Designing a minibinder against 2-hydroxymuconate tautomerase

This site on 2-hydroxymuconate tautomerase poses two chemical problems at once. The edge of a β-strand offers backbone groups that need hydrogen-bond partners, while the neighbouring helix presents leucine and valine side chains that a binder must shield from water. All structures and binding effects described here are computational predictions that only experiment could confirm.

Target sequence: MPYVNIKVTQEGVTAEHKRQLIEGVTTLLHTVLNKPPTSTFVVIDEVPTDNWGVAGETITALRAKENAPKQ

Starting binder, 93 residues: DYYDYYYYYDSVPESYTSKKGDTADAVIIFYPDDDDYYDFDDEDYEFPPILDFLFEDKKTGALIMIYIDFGDDKVSKKSAIKLEKALAKFIMQ

Predicted structure:
Amino acid sequence: MPYVNIKVTQEGVTAEHKRQLIEGVTTLLHTVLNKPPTSTFVVIDEVPTDNWGVAGETITALRAKENAPKQ
Amino acid sequence: DYYDYYYYYDSVPESYTSKKGDTADAVIIFYPDDDDYYDFDDEDYEFPPILDFLFEDKKTGALIMIYIDFGDDKVSKKSAIKLEKALAKFIMQ
């Protein structure tokens, strides 16, 4: 039975986006790998940008650098 | 000790670009079943993969990570790569 965990940064993800992710992943496991949808479990975690790190920096800090004015 | 005997790692780093110019990077990691005997010379041998995809929208930097554990269900390397491509296209739409 496939278990799917999806993590997304909390940057405007809606309930409809999450519904589409669950449906899409379940469908692709069915069409590509012949896994029945009834055997697929999906859990979505929304992750605060303070809790997601890249190259030693939080997503919060990386977003602040992208938006900062340059002189 | 026998722990190293059961481990097999194969990462398939790929970048995918949509026709709109959106880009996604993906990595597949294969983990052999602990109890399975591996014939590395058999290209048709199926491994139970753990797939871990990281997608980044280059315009916004938004991140999506998709982890799939197939448990004891076996999946070929070829099928796992086919799934990676399909997921990348789905995420970028």

The binder's fourth strand pairs with the target's Tyr3, Asn5, Lys7 and Thr9 through backbone hydrogen bonds. The following loop reaches the target's Leu33 and Lys35, and the binder's helix lies against the target's helix. Each mutant is made from the best design so far and compared with it. All mutations are in the binder.

1. Y67N + I91Q changes Tyr67, which pairs with and rests against the target's Asn5, and helix residue Ile91, which grazes the target's Leu21. These mutations would seem to leave predicted affinity where it was, and the starting design stays. Asn67 keeps the backbone bond but loses the side-chain contact, while the binder's Phe90 and Gln93 gain contacts with the target's Gln20. Losses and gains may offset one another.

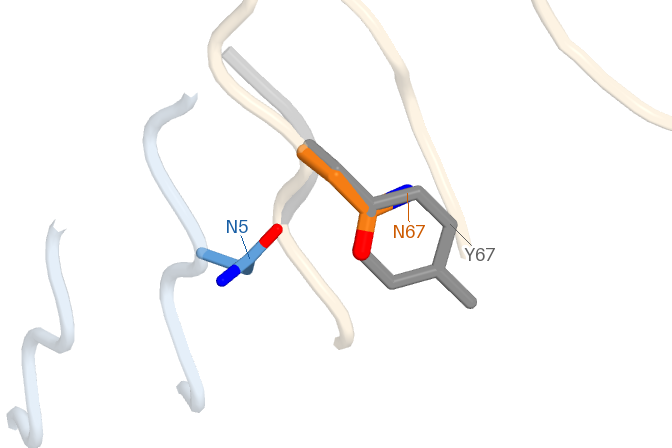
Y67N is shown beside the target's Asn5, with the old side chain gray, the new one orange and target residues blue. Here and below, any dashes link polar atoms that lie close in one sampled model; a bond that most other predictions lack is treated as absent in the text.

2. I66W + F70L replaces strand residue Ile66, which touches the target's Ile6, and loop residue Phe70, which meets the target's Pro2, Leu29 and Leu33. The pair is predicted to be detrimental to binding. Trp66 additionally reaches the target's Val4, Leu21 and Val25, whereas Leu70 gives up Pro2 and Leu29 and bonds through its backbone to the target's Lys35. Crowding by tryptophan or loss of the phenyl ring could be responsible.

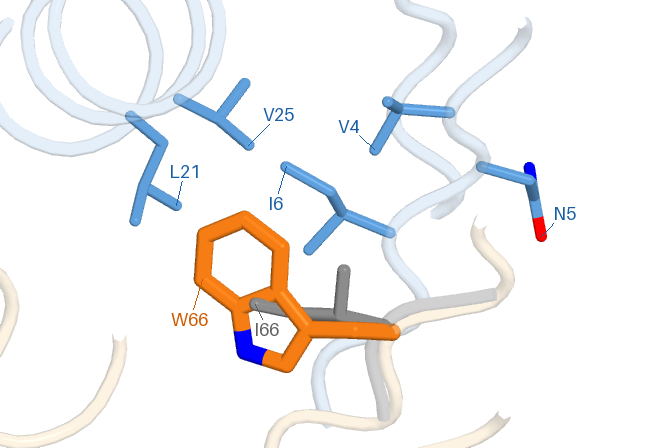
I66W is shown among the target's Val4, Ile6, Leu21 and Val25.

3. L63I + M65W alters two paired strand residues: Leu63 lies against the target's Thr9, Trp52 and Ile59, and Met65 also meets Trp52. The takeaway is that predicted binding holds steady, and neither mutation is kept. Ile63 retains its neighbours, and Trp65 adds side-chain contact with the target's Lys7, although the binder's Leu83 loses the target's Val32 and Leu33. This face of the strand appears to tolerate different hydrophobic shapes.

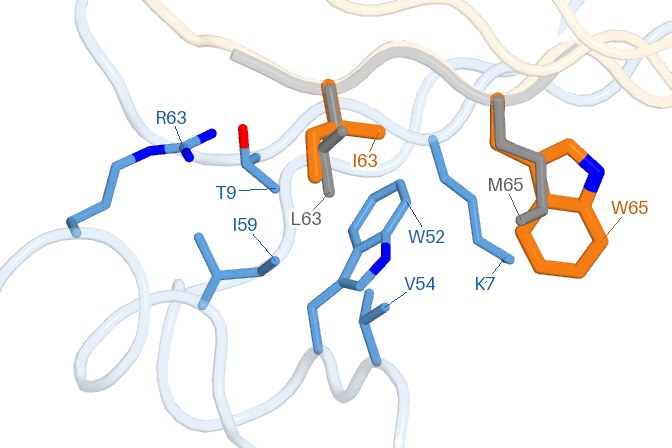
L63I + M65W is shown with the target's Lys7, Thr9, Trp52 and Ile59.

4. Y67F + V75T removes the hydroxyl from Tyr67, opposite the target's Asn5, and introduces one at loop residue Val75, which touches the target's Leu33. Computed affinity would seem to be lower. Phe67 keeps Asn5 and adds the target's Tyr3, but Thr75 makes no lasting contact. A polar group may be unwelcome beside leucine, though the missing tyrosine hydroxyl could also matter.

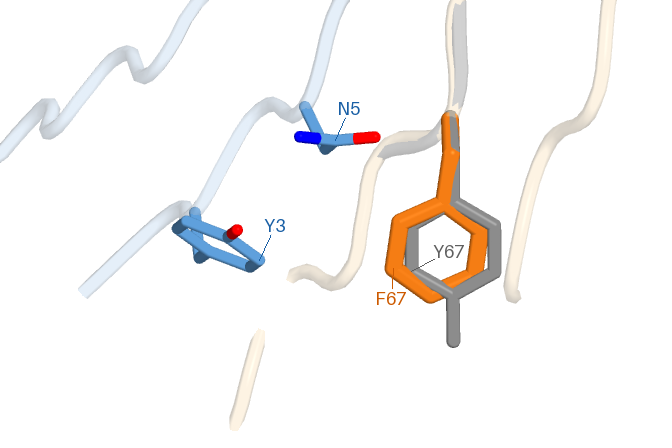
Y67F is shown beside the target's Tyr3 and Asn5.

5. I68F + K82D changes strand residue Ile68, against the target's Val4, and helix residue Lys82, against the target's Val32. Relative to the best design so far, the pair is expected to impair binding. Phe68 extends to the target's Leu29, but Asp82 only skims Val32, and the binder's Phe70 and Val75 lose contacts. Aspartate lacks lysine's long aliphatic stem, and the new ring may displace the loop.

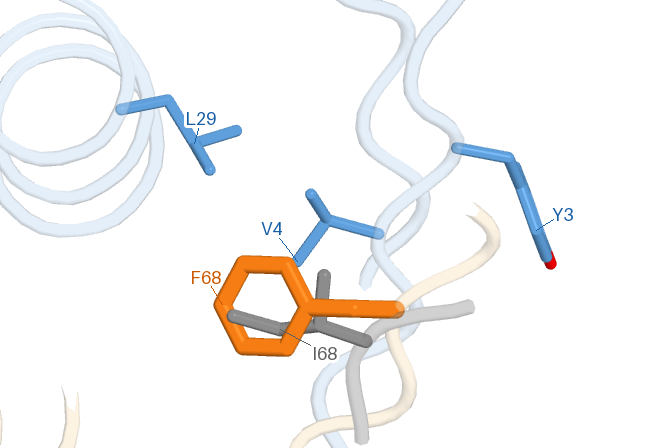
I68F is shown with the target's Tyr3, Val4 and Leu29.

6. F70Y + A86S adds hydroxyls to Phe70, which meets the target's Pro2, Leu29 and Leu33, and to helix residue Ala86, which meets the target's Leu28. In short, modelled binding deteriorates. Tyr70 loses Pro2 and forms a backbone hydrogen bond to the target's Lys35, while Ser86 only brushes Leu28. Either hydroxyl may be costly to strip of water in such nonpolar surroundings.

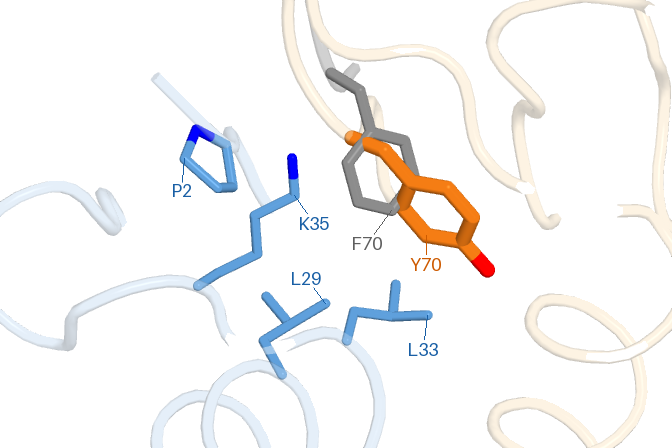
F70Y is shown among the target's Pro2, Leu29, Leu33 and Lys35.

7. G61I + I64V enlarges strand residue Gly61, whose backbone bonds to the target's Arg63, and shortens Ile64, which touches the target's Val8. The pair would seem to leave predicted affinity far lower. Val64 still meets Val8, but Ile61 loses the arginine bond and only grazes the target's Glu11. A branched side chain may prevent a close approach that glycine allows, although the two mutations cannot be separated.

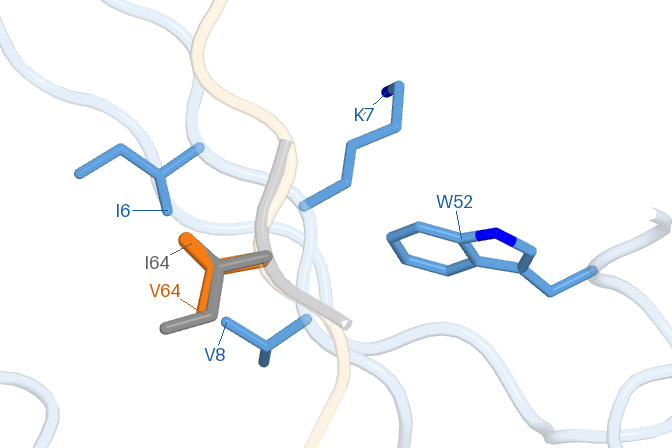
I64V is shown with the target's Ile6, Lys7, Val8 and Trp52.

8. A62P + S79I changes two residues in faint contact: strand residue Ala62 with the target's Thr9, Glu11 and Arg63, and helix residue Ser79 with the target's Val32 and Leu33. The computed effect is detrimental to binding. Pro62 reaches the target's Val13, and Ile79 settles on Leu33 as the binder's Val75 leaves it. Proline lacks an amide hydrogen and may strain the strand, while isoleucine may merely displace an existing contact.

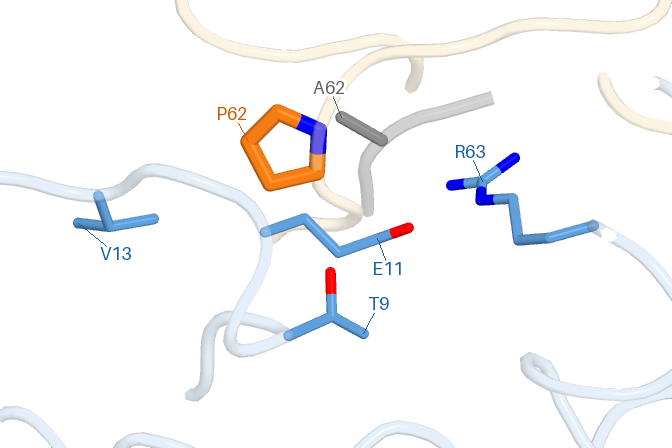
A62P is shown with the target's Thr9, Glu11, Val13 and Arg63.

9. I64M + M65A changes adjacent strand residues whose side chains touch the target's Val8 and Trp52, respectively. The takeaway is that predicted binding improves, making this the best design so far. Met64 spans the target's Ile6, Val8 and Leu21, and Ala65 keeps both Trp52 and its backbone pairing with the target's Lys7. Flexible methionine plausibly fills space between the target's strand and helix, though alanine may contribute too.

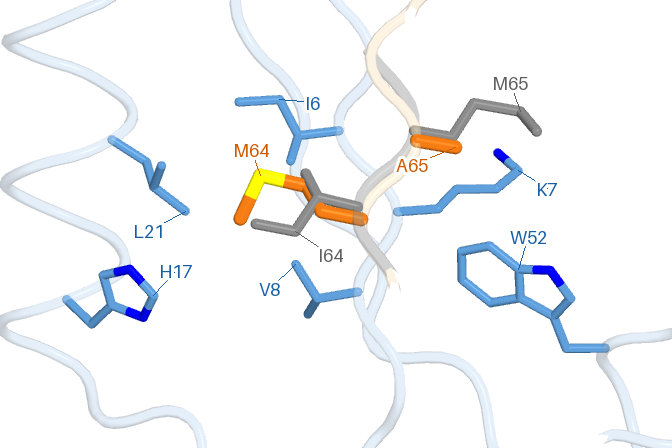
I64M + M65A is shown with the target's Ile6, Lys7, Val8, Leu21 and Trp52.

10. A86F + F90D alters the helix, where Ala86 now only brushes the target's Leu28 and Val32, and Phe90 covers the target's Leu21, Gly24 and Leu28. It would seem that modelled affinity falls sharply. Phe86 engages Leu28, but Asp90 has no stable partner. The likely cost is a carboxylate facing a nonpolar patch, for which a ring one turn away does not compensate.

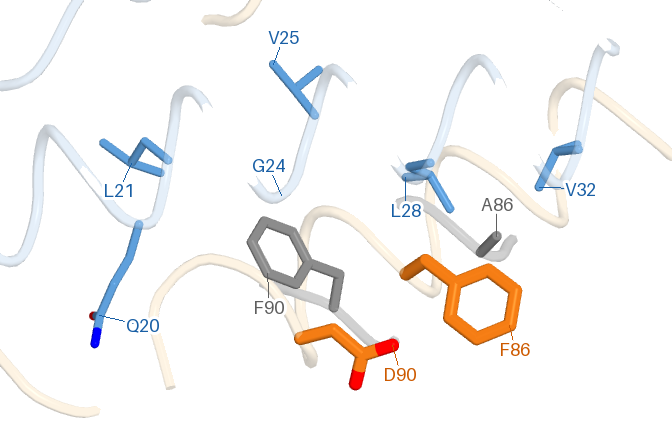
A86F + F90D is shown against the target's Leu21, Gly24, Leu28 and Val32.

11. S11I + P49A changes Ser11 in the binder's first strand and Pro49 in its third, neither in steady contact with the target. The pair is predicted to be beneficial for binding and is carried forward alongside I64M + M65A. The new residues also stay off the interface. The binder's Tyr67 gains the target's Tyr3, while loop contacts with the target's Met1 and Leu33 lapse. These shifts do not explain the gain, which might arise within the binder's own fold.

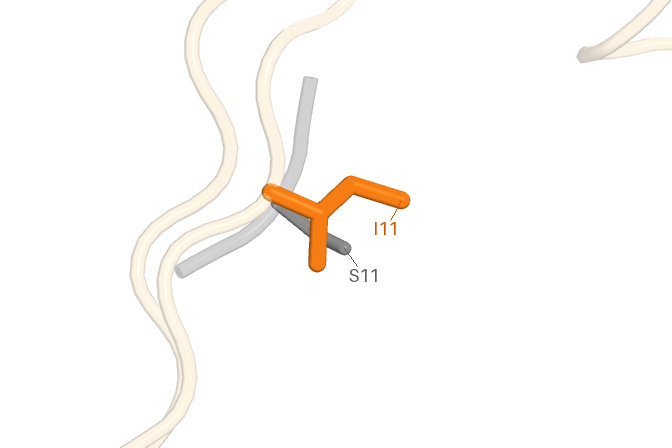
S11I is shown with no target residue near enough to be drawn.

12. Y67V + F90H replaces Tyr67, which now leans on the target's Tyr3 while pairing with Asn5, and Phe90, which covers the target's Leu21, Gly24 and Leu28. The upshot is that computed binding deteriorates. Val67 keeps only the backbone bond, and His90 loses Leu21. Both mutations reduce nonpolar coverage, so either could account for the decline.

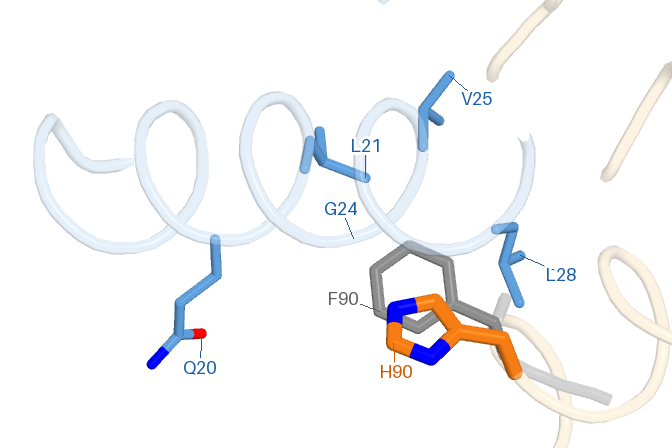
F90H is shown against the target's Leu21, Gly24 and Leu28.

13. T60H + G61R changes loop residue Thr60, in light contact with the target's Glu11 and Arg63, and Gly61, whose backbone bonds to that arginine. The mutations would seem to leave predicted affinity much lower. His60 makes no lasting contact. Arg61 forms a salt bridge with the target's Glu66, but loses the backbone bond and brings positive charge close to Arg63. Repulsion and the loss of glycine probably outweigh the new ion pair.

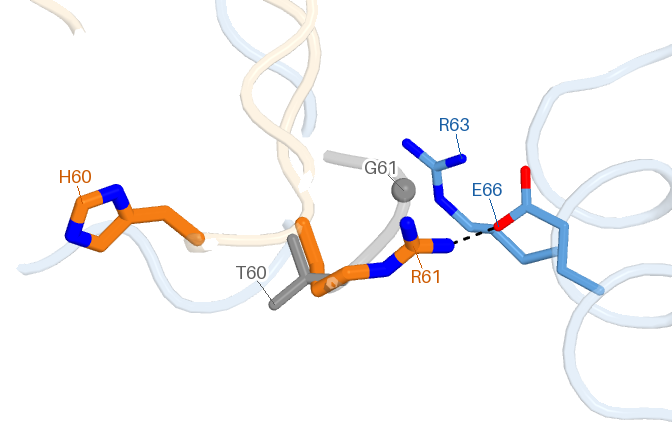
T60H + G61R is shown with the target's Arg63 and Glu66.

14. Y67T + E84A replaces Tyr67, beside the target's Tyr3 and Asn5, and helix residue Glu84, which has no steady target contact. This mutant is expected to bind more weakly than the best design so far. Thr67 preserves strand pairing but loses Tyr3, and Ala84 stays off the interface. The missing ring may matter, but asparagine was tolerated here in mutant 1, so threonine's branching or an indirect effect of Ala84 is also possible.

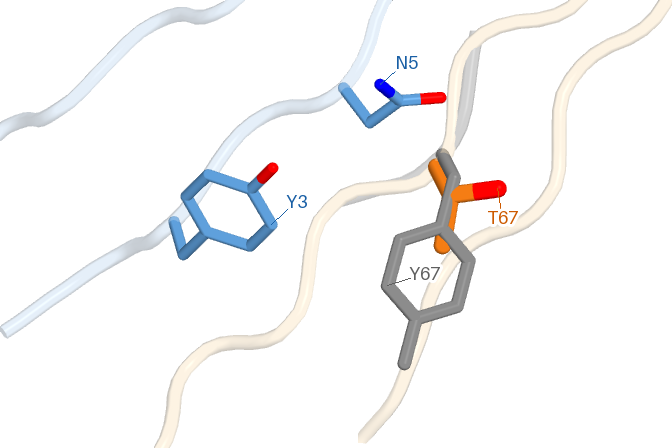
Y67T is shown beside the target's Tyr3 and Asn5.

15. A62K + S79F enlarges Ala62, which skims the target's Thr9, Glu11 and Arg63, and Ser79, which skims the target's Val32 and Leu33. The takeaway is that modelled binding deteriorates severely. Lys62 makes only glancing contacts. Phe79 covers Val32 and Leu33, but the binder's Lys82 and Leu83 both lose Val32, and Leu83 also loses the target's Leu29. The ring may wedge the helices apart, and lysine may be unfavorable near Arg63.

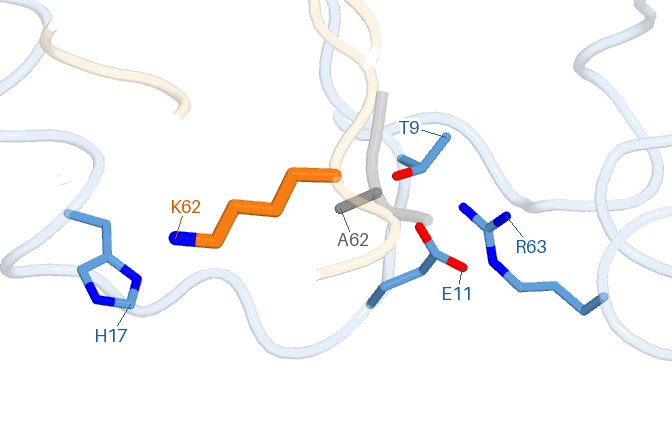
A62K is shown with the target's Thr9, Glu11, His17 and Arg63.

16. D73Y + I91Q changes loop residue Asp73, which forms a salt bridge with the target's Lys35, and Ile91, which grazes the target's Leu21. Computed affinity would seem to end up far lower. Tyr73 lies against the target's Met1, Pro2 and Lys35 but cannot form the ion pair, and Gln91 has no steady contact. Because I91Q also appears in the neutral mutant 1, replacing the aspartate is the likelier cause.

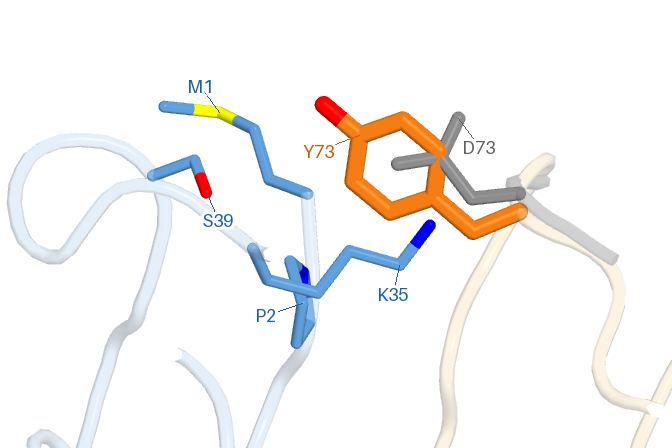
D73Y is shown with the target's Met1, Pro2 and Lys35.

17. I66W + I68Y puts aromatic rings in place of Ile66 and Ile68, which touch the target's Ile6 and Val4, respectively. The pair is predicted to be strongly detrimental to binding. Trp66 adds the target's Leu21 and Val25, and Tyr68 its Pro2 and Leu29, yet the binder's Met64, Phe70 and Leu83 each lose contact area. Together with mutants 2 and 5, this suggests that large rings here crowd out their neighbours.

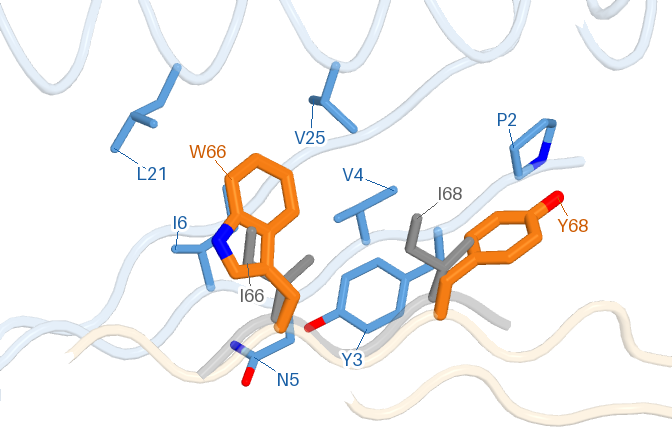
I66W + I68Y is shown among the target's Pro2, Val4, Ile6, Leu21 and Val25.

18. S79W + L83N changes Ser79, at the fringe of the target's Val32 and Leu33, and Leu83, nestled among the target's Leu28, Leu29, Val32 and Leu33. In sum, predicted binding deteriorates greatly. Trp79 meets Leu33, Asn83 loses Leu28 and Leu29, and the binder's Phe70, Lys82 and Phe90 also shed contacts. A polar amide within the hydrophobic cluster, with added bulk beside it, may unseat the helix.

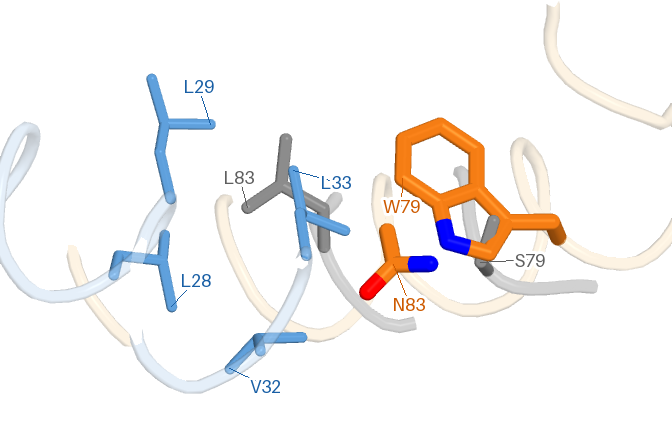
S79W + L83N is shown against the target's Leu28, Leu29, Val32 and Leu33.

19. A65E + F90Y changes Ala65, which pairs with the target's Lys7 and touches its Trp52, and Phe90, over the target's Leu21, Gly24 and Leu28. The pair would seem to leave modelled affinity about where it was, and is not kept. Glu65 retains the pairing but loses Trp52. Tyr90 trades Leu21 for a hydrogen bond to the backbone of the target's Gln20. That bond may offset the lost packing.

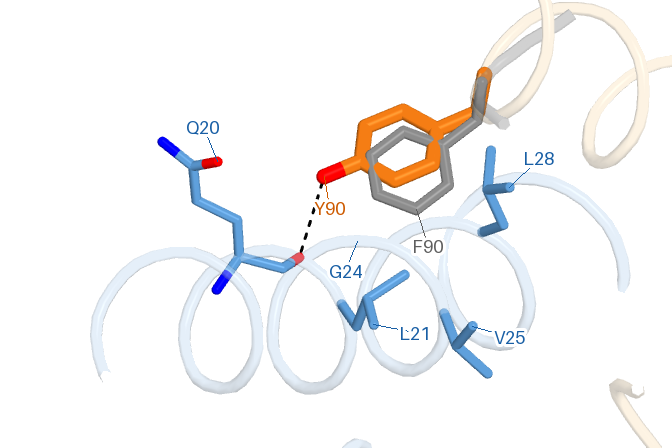
F90Y is shown with the target's Gln20, Leu21, Gly24 and Leu28.

The best design overall is mutant 11, which carries S11I + P49A + I64M + M65A. It is predicted to bind far better than the starting design, and its interface is modelled with confidence.

Final binder: DYYDYYYYYDIVPESYTSKKGDTADAVIIFYPDDDDYYDFDDEDYEFPAILDFLFEDKKTGALMAIYIDFGDDKVSKKSAIKLEKALAKFIMQ

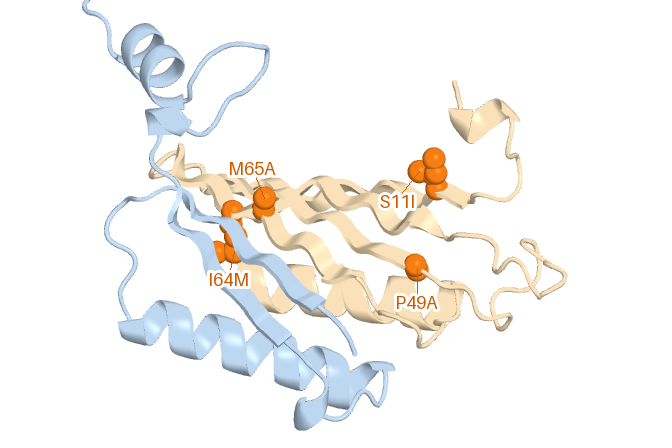
The final complex is shown with the target pale blue, the binder pale orange and the side chains that differ from the start as orange spheres.

The predictions favor a binder that extends the target's sheet through the backbones of binder residues 63, 65, 67 and 69. Side-chain preferences are inferences, since every mutation was made with a partner. Toward the target's Val4, Ile6 and Val8, aliphatic residues appear to fit best: methionine at binder position 64 and isoleucine at 66 and 68. The other face seems more permissive, accepting leucine or isoleucine at 63 and varied residues at 65, although tyrosine remains the safest choice at 67. Away from the interface, the binder's Ile11 and Ala49 are favored together, for reasons the contacts do not reveal.

Against the target's helix, the predictions favor hydrophobic cover from the binder's Phe70 and Leu83, with phenylalanine or tyrosine at 90. At the ends of the strand, they favor keeping the binder's Gly61 bonded to the target's Arg63, and the binder's Asp73 paired with the target's Lys35. They argue against bulk at binder positions 61, 62 and 79, large rings at 66 and 68, and small polar or charged residues at 83 and 90. A larger side chain that touches more of this target often does so at its neighbours' expense, with no gain in predicted binding.